# Side-chain edits in a minibinder against a general stress protein

Target, a general stress protein or one domain of it: MGIFNSMFGGDKEPKEEKAPMPWKQLTTLEQLDQIAKDSETKPQAIFKHSTTCGISRMVIRQLESQYDIDPNQLDIYYLDLKAYREVSNEVGYKFQVIHQSPQMILIKNGTAVYADSHGAISAQALAEKI

Starting minibinder, 78 residues: SNYYDEGVTDEELPEFIDSTIQFLKDVLKTGRLFGMKRKDARRLLKKAERLKKASEGKKGRKKVYRELMKDLDRLANQ

Co-folded model of the target and the binder:
């Protein structure tokens, strides 16, 4: 678990030719209020992920390989919905999105303006909506 | 790091099966095949739909899960 956690919000990045995925971890209900507030000035994405191995590996691997959005243009959150089911349920209620897994949700001005699920999820589709 | 997942519980299996079916439908609709051949995605979709029907009201759902995961993992690693 260490390498994945250290890449999200850990150290200042050294000189690198390729940047790691700028995942922020979504683990608390309090963060949802902050996400809604931050979305008034900067788009916020929530990636809801179940730990089912085949689908989740295919989707997240492709998303990460194709992701090319400047961290200054989008905050992107990773939500493990099995570990944080209460948070996952509140995402659906707060942003009025029917639960799907996996699911990408884009939030602007406190509302969900775009969502995709399962095999429709892509970095390109997300980038076109920010 | 390695994100090979924890297993799906018996209570989660219906959602897992439905999500697998929807994933394969999306793959076939969008043409984003995730490294699968289209014919493999069609074959797996038919298999998943048959397994969903066979698993309703029956024990052995973990076997259905493992069979689907084996096929998905094989295709994902090709």
């Amino acid at each position: 678990m260490g390498i994945f956690n250290s890449m999200f919000g850990g150290d200042k990045e050294p000189k690198e030719e390729k940047a790691p995925m700028p995942w922020k971890q979504l683990t608390t209900l309090e963060q949802l209020d902050q996400i809604a507030k931050d979305s008034e000035t900067k788009p916020q994405a929530i990636f809801k992920h179940s730990t089912t191995c085949g689908i989740s590996r295919m989707v997240i691997r492709q998303l990460e390989s194709q992701y090319d959005i400047d961290p200054n243009q989008l905050d992107i959150y990773y939500l493990d919905l099995k570990a944080y089911r209460e948070v996952s349920n509140e995402v659906g209620y707060k942003f009025q999105v029917i639960h799907q897994s996996p699911q990408m949700i884009l939030i602007k001005n406190g509302t969900a303006v775009y969502a995709d699920s399962h095999g429709a999820i892509s970095a390109q589709a997300l980038a076109e909506k920010i | 790091s390695n994100y090979y997942d924890e297993g799906v519980t018996d209570e989660e299996l219906p959602e897992f099966i439905d999500s697998t079916i929807q994933f394969l439908k999306d793959v076939l609709k969008t043409g984003r095949l995730f490294g699968m051949k289209r014919k493999d995605a069609r074959r797996l979709l038919k298999k998943a739909e048959r397994l969903k029907k066979a698993s309703e009201g029956k024990k052995g759902r973990k076997k259905v899960y493992r069979e689907l995961m084996k096929d998905l993992d094989r295709l994902a690693n090709q």

The site centres on a target helix bearing nonpolar Ile55, Met58 and Val59 alongside polar Arg57, Arg61 and Gln62. Target loops add Thr52 and Cys53, Lys82, and the stretch from His118 to Ser122. The binder faces this surface with helices 1 and 3 and nearby loops.

All structures and effects on binding described here come from computation, without experimental measurement. Each step edits the incumbent, the best design so far, and is compared with it.

## Step 1: F23Q

F23Q is predicted to be deleterious. In the starting design, Phe23 of binder helix 1 lies between the target helix (Ile55, Met58, Val59) and the target loop (His118, Gly119). With glutamine, the binder cannot be placed reliably. A polar amide is probably a poor substitute for a ring in this largely nonpolar spot, and Phe23 stays.

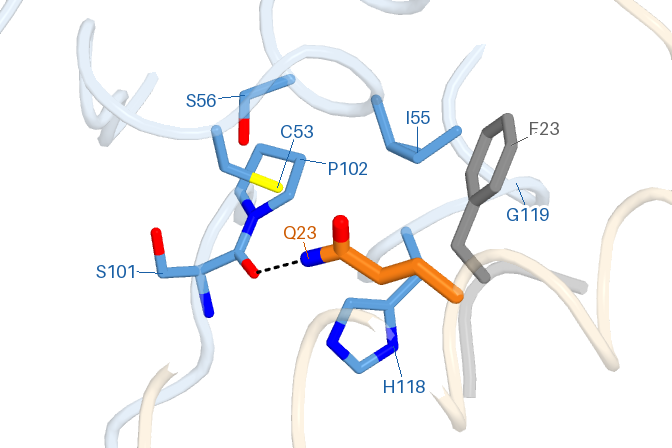
F23Q is shown with the old side chain in gray, the new one in orange and target residues, including Ile55, His118 and Gly119, in blue. In every panel, a dashed line is a polar contact in that particular model; the discussion ignores those that don't recur across predictions.

## Step 2: F23L

The F23L variant is also predicted to bind worse. Its position on the target is uncertain, so no contacts can be assigned to leucine. Hydrophobicity alone seems insufficient: the smaller side chain may not span the target's helix and loop as the flat ring does. The starting design remains the incumbent.

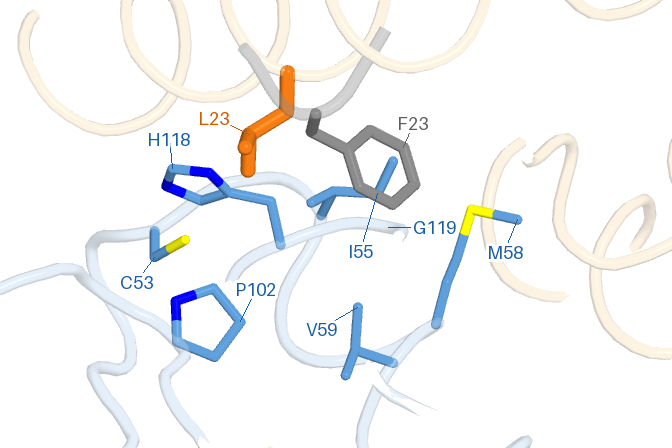
F23L is shown among target residues including Ile55, Met58, Val59 and His118.

## Step 3: Q22E

For Q22E, the predicted effect is deleterious. Binder Gln22, on helix 1, rests against target His118, whereas the glutamate variant has no dependable binding mode. The side chains are nearly the same shape, which points to the added charge or the lost hydrogen-bond donor as the cause. Gln22 is kept.

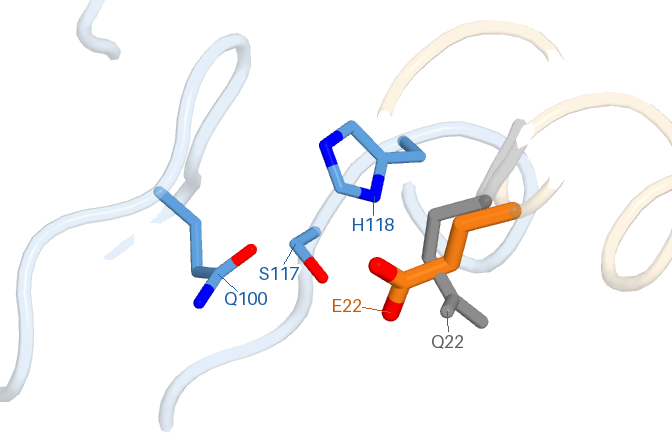
Q22E appears with target Gln100, Ser117 and His118.

## Step 4: L75F

L75F is predicted to be neutral. Neither leucine nor phenylalanine at this helix 3 position keeps a lasting contact with the target, so the larger side chain apparently has nothing to add to the interface. The edit is not carried forward.

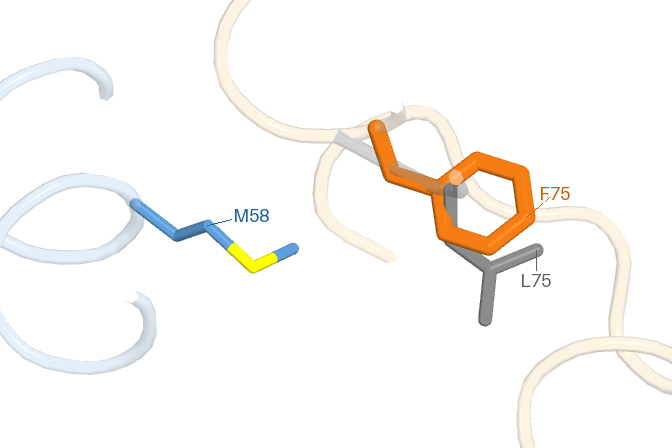
L75F is drawn with target Met58.

## Step 5: K70E

Predicted binding is essentially unchanged by K70E. This helix 3 residue engages the target consistently in neither form, which may be why charge reversal is tolerated. Elsewhere, binder Arg32 exchanges its hydrogen bond to the target Ala120 backbone for bonds to Gln62 and the Ile121 backbone, and binder Leu72 meets target Ile55. The incumbent stands.

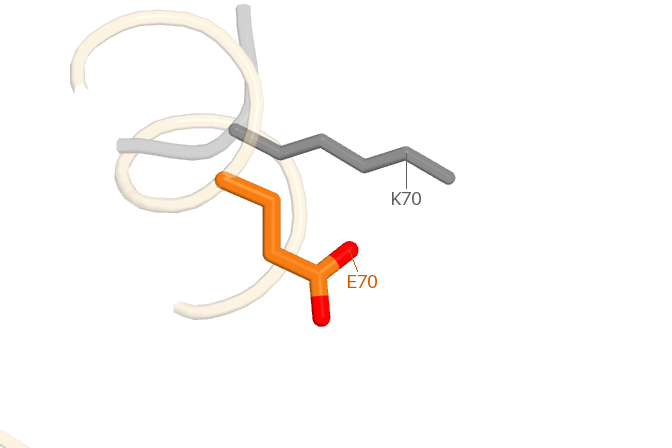
K70E is shown with no target residue near enough to be drawn.

## Step 6: F16S + F34I

Together, F16S + F34I are predicted to be beneficial, and the variant becomes the incumbent. On binder helix 1, Phe16 has no persistent target contact, while Ser16 grazes target Thr52. In the binder loop, Phe34 covers target Met58, Val59, Gln62 and Gly119, but Ile34 reaches only Gln62.

The binder also shifts. Its Glu12 gains a hydrogen bond to target Thr52, and its Tyr65 gains one to the target Gly54 backbone, while its Gly7 loses a backbone bond to target Lys82. Target Met58 trades binder Phe23 and Ala76 for Asp73. This step alone cannot show which edit is responsible.

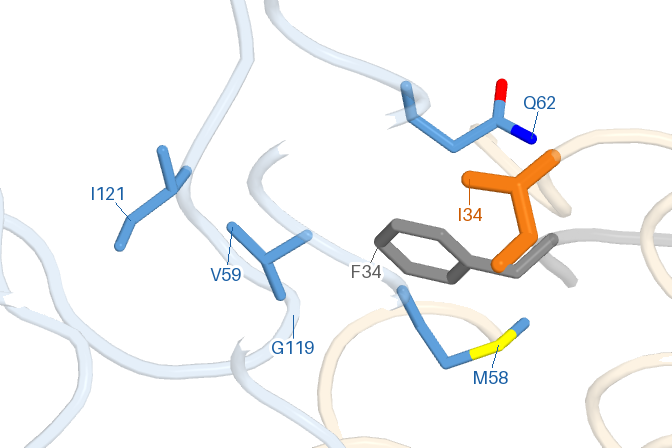
F34I is shown with target residues including Met58, Val59 and Gln62.

## Step 7: I34F

With I34F, the design is predicted to bind better and takes over as incumbent. The restored ring extends beyond target Gln62 to Met58 and Val59, plausibly burying nonpolar surface that isoleucine misses. Binder Phe23 regains target Met58, while binder Asp73 loses that residue and a salt bridge to target Arg61.

The incumbent now differs from the start only by F16S, so the previous gain can be assigned to that edit. Serine itself hardly meets the target, and its effect may be indirect.

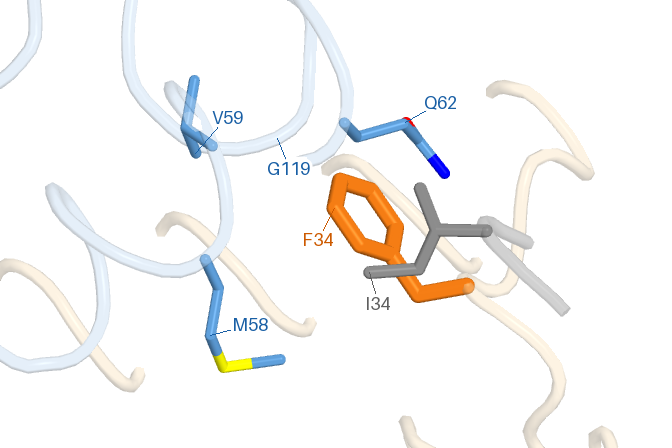
I34F is seen beside target Met58, Val59, Gln62 and Gly119.

## Step 8: F23I

F23I is predicted to be strongly deleterious. Isoleucine retains target Ile55 and His118 but gives up Met58, Val59 and Gly119, suggesting that a short, branched side chain cannot fill the ring's space. The binder shifts: its Leu72, Asp73 and Ala76 gain contacts on the target helix, while its Asp26 and Arg32 lose packing against target Ala120 and Ser122, respectively. Phe23 is retained.

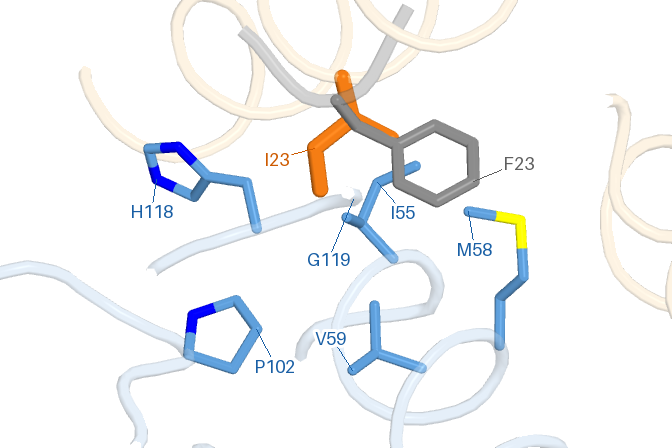
F23I is drawn among target residues including Ile55, Met58, Val59 and His118.

## Step 9: F34S

Worse binding is predicted for F34S. Serine hydrogen-bonds to target Gln62 but no longer covers Met58 and Val59. Binder Asp73 gains a salt bridge to target Arg61, and binder Tyr4 leaves target Arg57. The new polar contacts apparently do not repay the lost nonpolar burial, so the incumbent keeps Phe34.

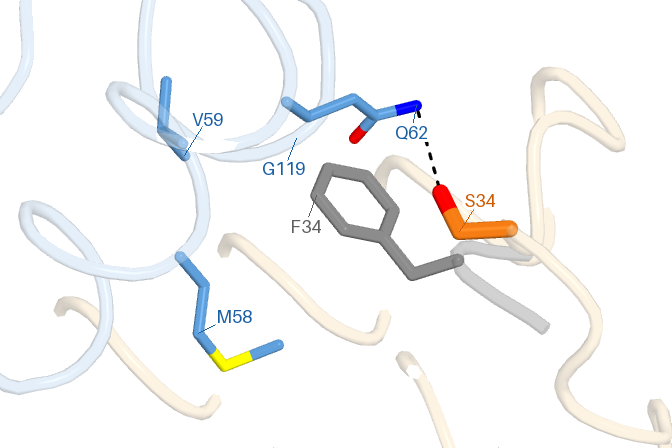
F34S appears with target Met58, Val59, Gln62 and Gly119.

## Step 10: A76Q

The prediction for A76Q is neutral. Near the binder's C terminus, Ala76 only brushes target Met58, whereas the longer glutamine lies against it. Binder Tyr4 meanwhile loses its contact with target Arg57. These changes may offset each other or simply matter little, and the edit is not adopted.

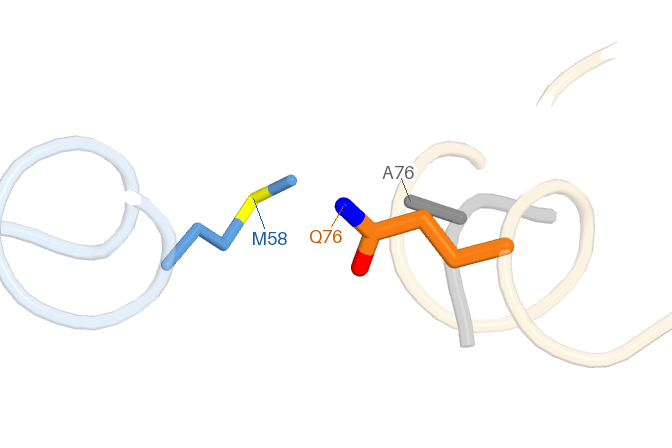
A76Q is shown beside target Met58.

## Step 11: D26N + V27D

The D26N + V27D variant is predicted to bind far worse. In the incumbent, Asp26 of binder helix 1 sits against target Gly119 and Ala120 and hydrogen-bonds to their backbone, while binder Val27 skims Gly119. The variant cannot be positioned with confidence. Asparagine may accept backbone hydrogen bonds less well than a carboxylate, or Asp27 may bring charge into an unsuitable spot. The effects cannot be separated, and both edits are dropped.

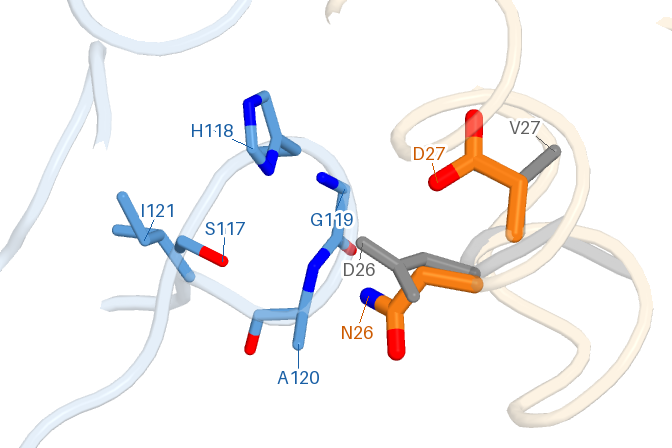
D26N + V27D is laid onto the earlier design's pose, beside target Ser117 to Ile121.

## Step 12: E12F + F23W

A large deleterious effect is predicted for E12F + F23W. Glu12, on binder helix 1, forms a salt bridge with target Lys82 that phenylalanine cannot make, and tryptophan may be too bulky for the space Phe23 occupies between target Ile55 and His118. No reliable complex emerges to distinguish these explanations. The incumbent is unchanged.

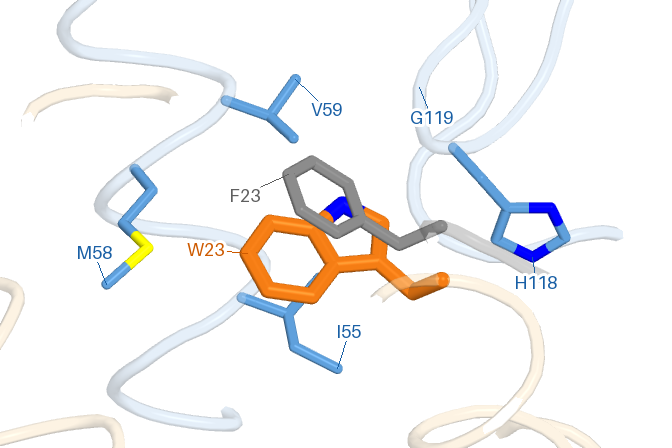
F23W is shown with target Ile55, Met58, Val59, His118 and Gly119.

## Step 13: E12N

E12N is predicted to be beneficial and is carried forward. The salt bridge to target Lys82 disappears, and Asn12 finds no lasting partner. Elsewhere, binder Tyr3 replaces Tyr4 against target Arg57, binder Val27 meets target Gly119, and binder Arg32 hydrogen-bonds to target Ser122, although binder Phe34 loses target Met58. The contacts at position 12 do not themselves explain the gain.

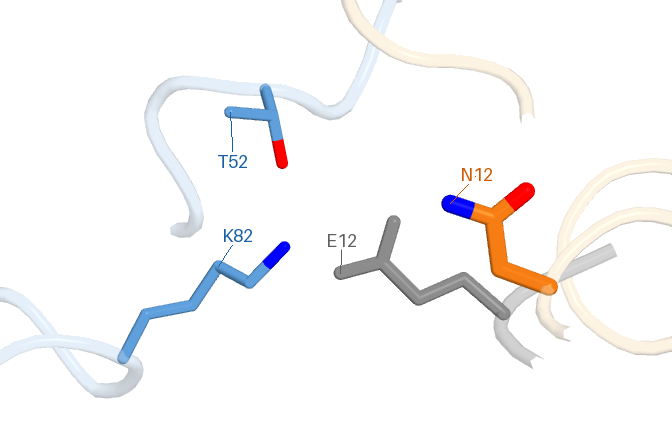
E12N is drawn with target Thr52 and Lys82.

## Step 14: S16Y + N77W

Better binding is predicted with S16Y + N77W, and both edits enter the incumbent. Binder Ser16 has no stable target contact at this stage, whereas Tyr16 reaches target Cys53. Near the binder's C terminus, Asn77 only grazes target Arg61, but Trp77 lies across Met58, Arg61 and Gln62.

Binder Asp26 also gains a hydrogen bond to the target Ala120 backbone, while binder Val27 and Asp73 lose their respective contacts with target Gly119 and Arg61. Either new ring could help by covering more target surface, but neither is tested alone.

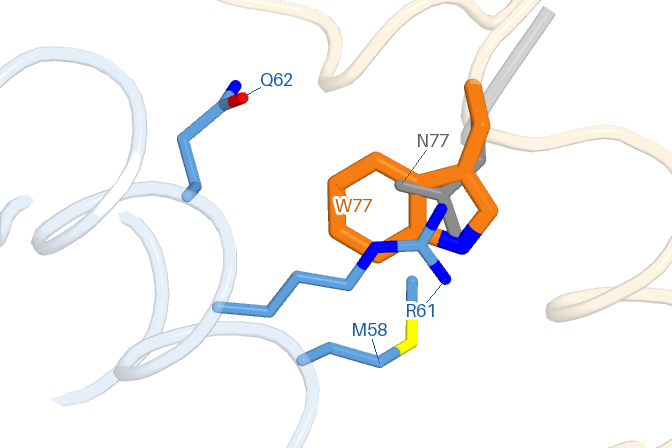
N77W is shown with target Met58, Arg61 and Gln62.

## Step 15: Y16T + D26L

Y16T + D26L is predicted to be severely deleterious. The variant has no well-defined placement on the target. Leucine's side chain cannot reproduce the hydrogen bonds from binder Asp26 to the backbone of target Gly119 and Ala120, and threonine may be too short to reach target Cys53. As in step 11, the loss of Asp26 is a plausible cause, but it again accompanies another edit. Neither edit is kept.

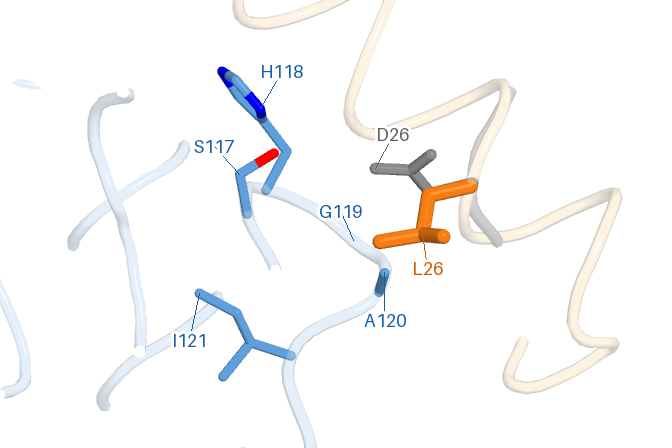
D26L is shown with the variant laid onto the earlier design's pose, next to target Ser117 to Ile121.

## Step 16: N12E

The N12E variant is predicted to bind better and becomes the incumbent. Where Asn12 has no regular partner, glutamate forms a salt bridge with target Lys82 and a hydrogen bond to target Thr52. Binder Tyr3 gains target Met58 and binder Asp5 gains target Thr52 and Arg57, while binder Met69 loses target Ile55.

This edit reverses step 13, yet both are predicted gains. The backgrounds differ by S16Y + N77W, so the value of Glu12 appears to depend on context, perhaps on Tyr16 one helical turn away.

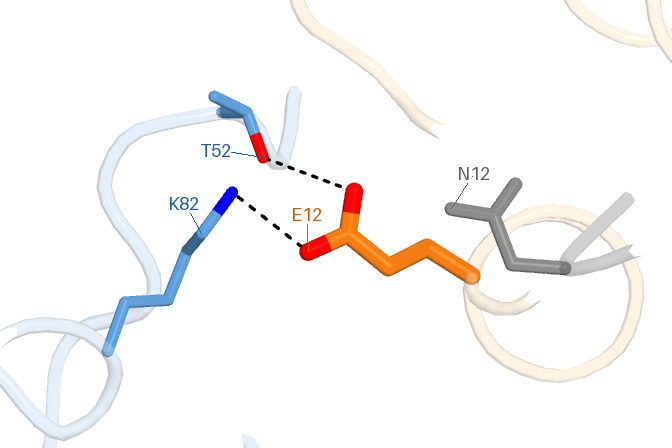
N12E appears with target Thr52 and Lys82.

## The resulting design: F16Y + N77W

The best design overall is the incumbent after step 16: SNYYDEGVTDEELPEYIDSTIQFLKDVLKTGRLFGMKRKDARRLLKKAERLKKASEGKKGRKKVYRELMKDLDRLAWQ

It differs from the start only by F16Y + N77W and is predicted to bind far better, with a confidently modelled interface. Binder Tyr16 now hydrogen-bonds to target Ser50 and Thr52 and rests against Thr52 and Cys53. Binder Trp77 is not among the steady contacts in this complex, so its contribution is less certain.

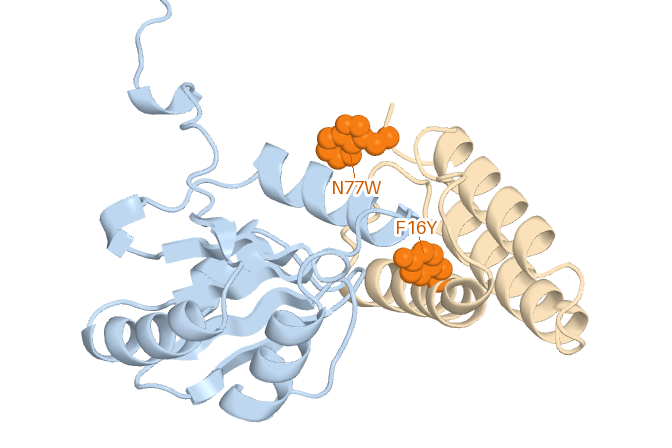
The whole final complex is shown with the target in pale blue, the binder in pale orange and the side chains that differ from the start as orange spheres.

## What this target wants from a binder

The predictions favor phenylalanine at binder position 23, bridging the target's nonpolar helix face and its His118–Gly119 loop, and another at position 34, covering target Met58, Val59 and Gln62. Along the target loop, they favor a neutral glutamine at binder position 22 and, on the less direct evidence of paired edits, an aspartate at 26 to accept backbone hydrogen bonds. Near target Thr52 and Lys82, the preferred combination is a hydrogen-bonding ring, binder Tyr16, together with Glu12, although asparagine is preferred at 12 in the background carrying Ser16 and Asn77.

The predictions disfavor aliphatic or polar replacements for binder Phe23 and Phe34, a negative charge at 22, and combinations that remove Asp26. The edits tried at binder positions 70, 75 and 76 offer no predicted advantage.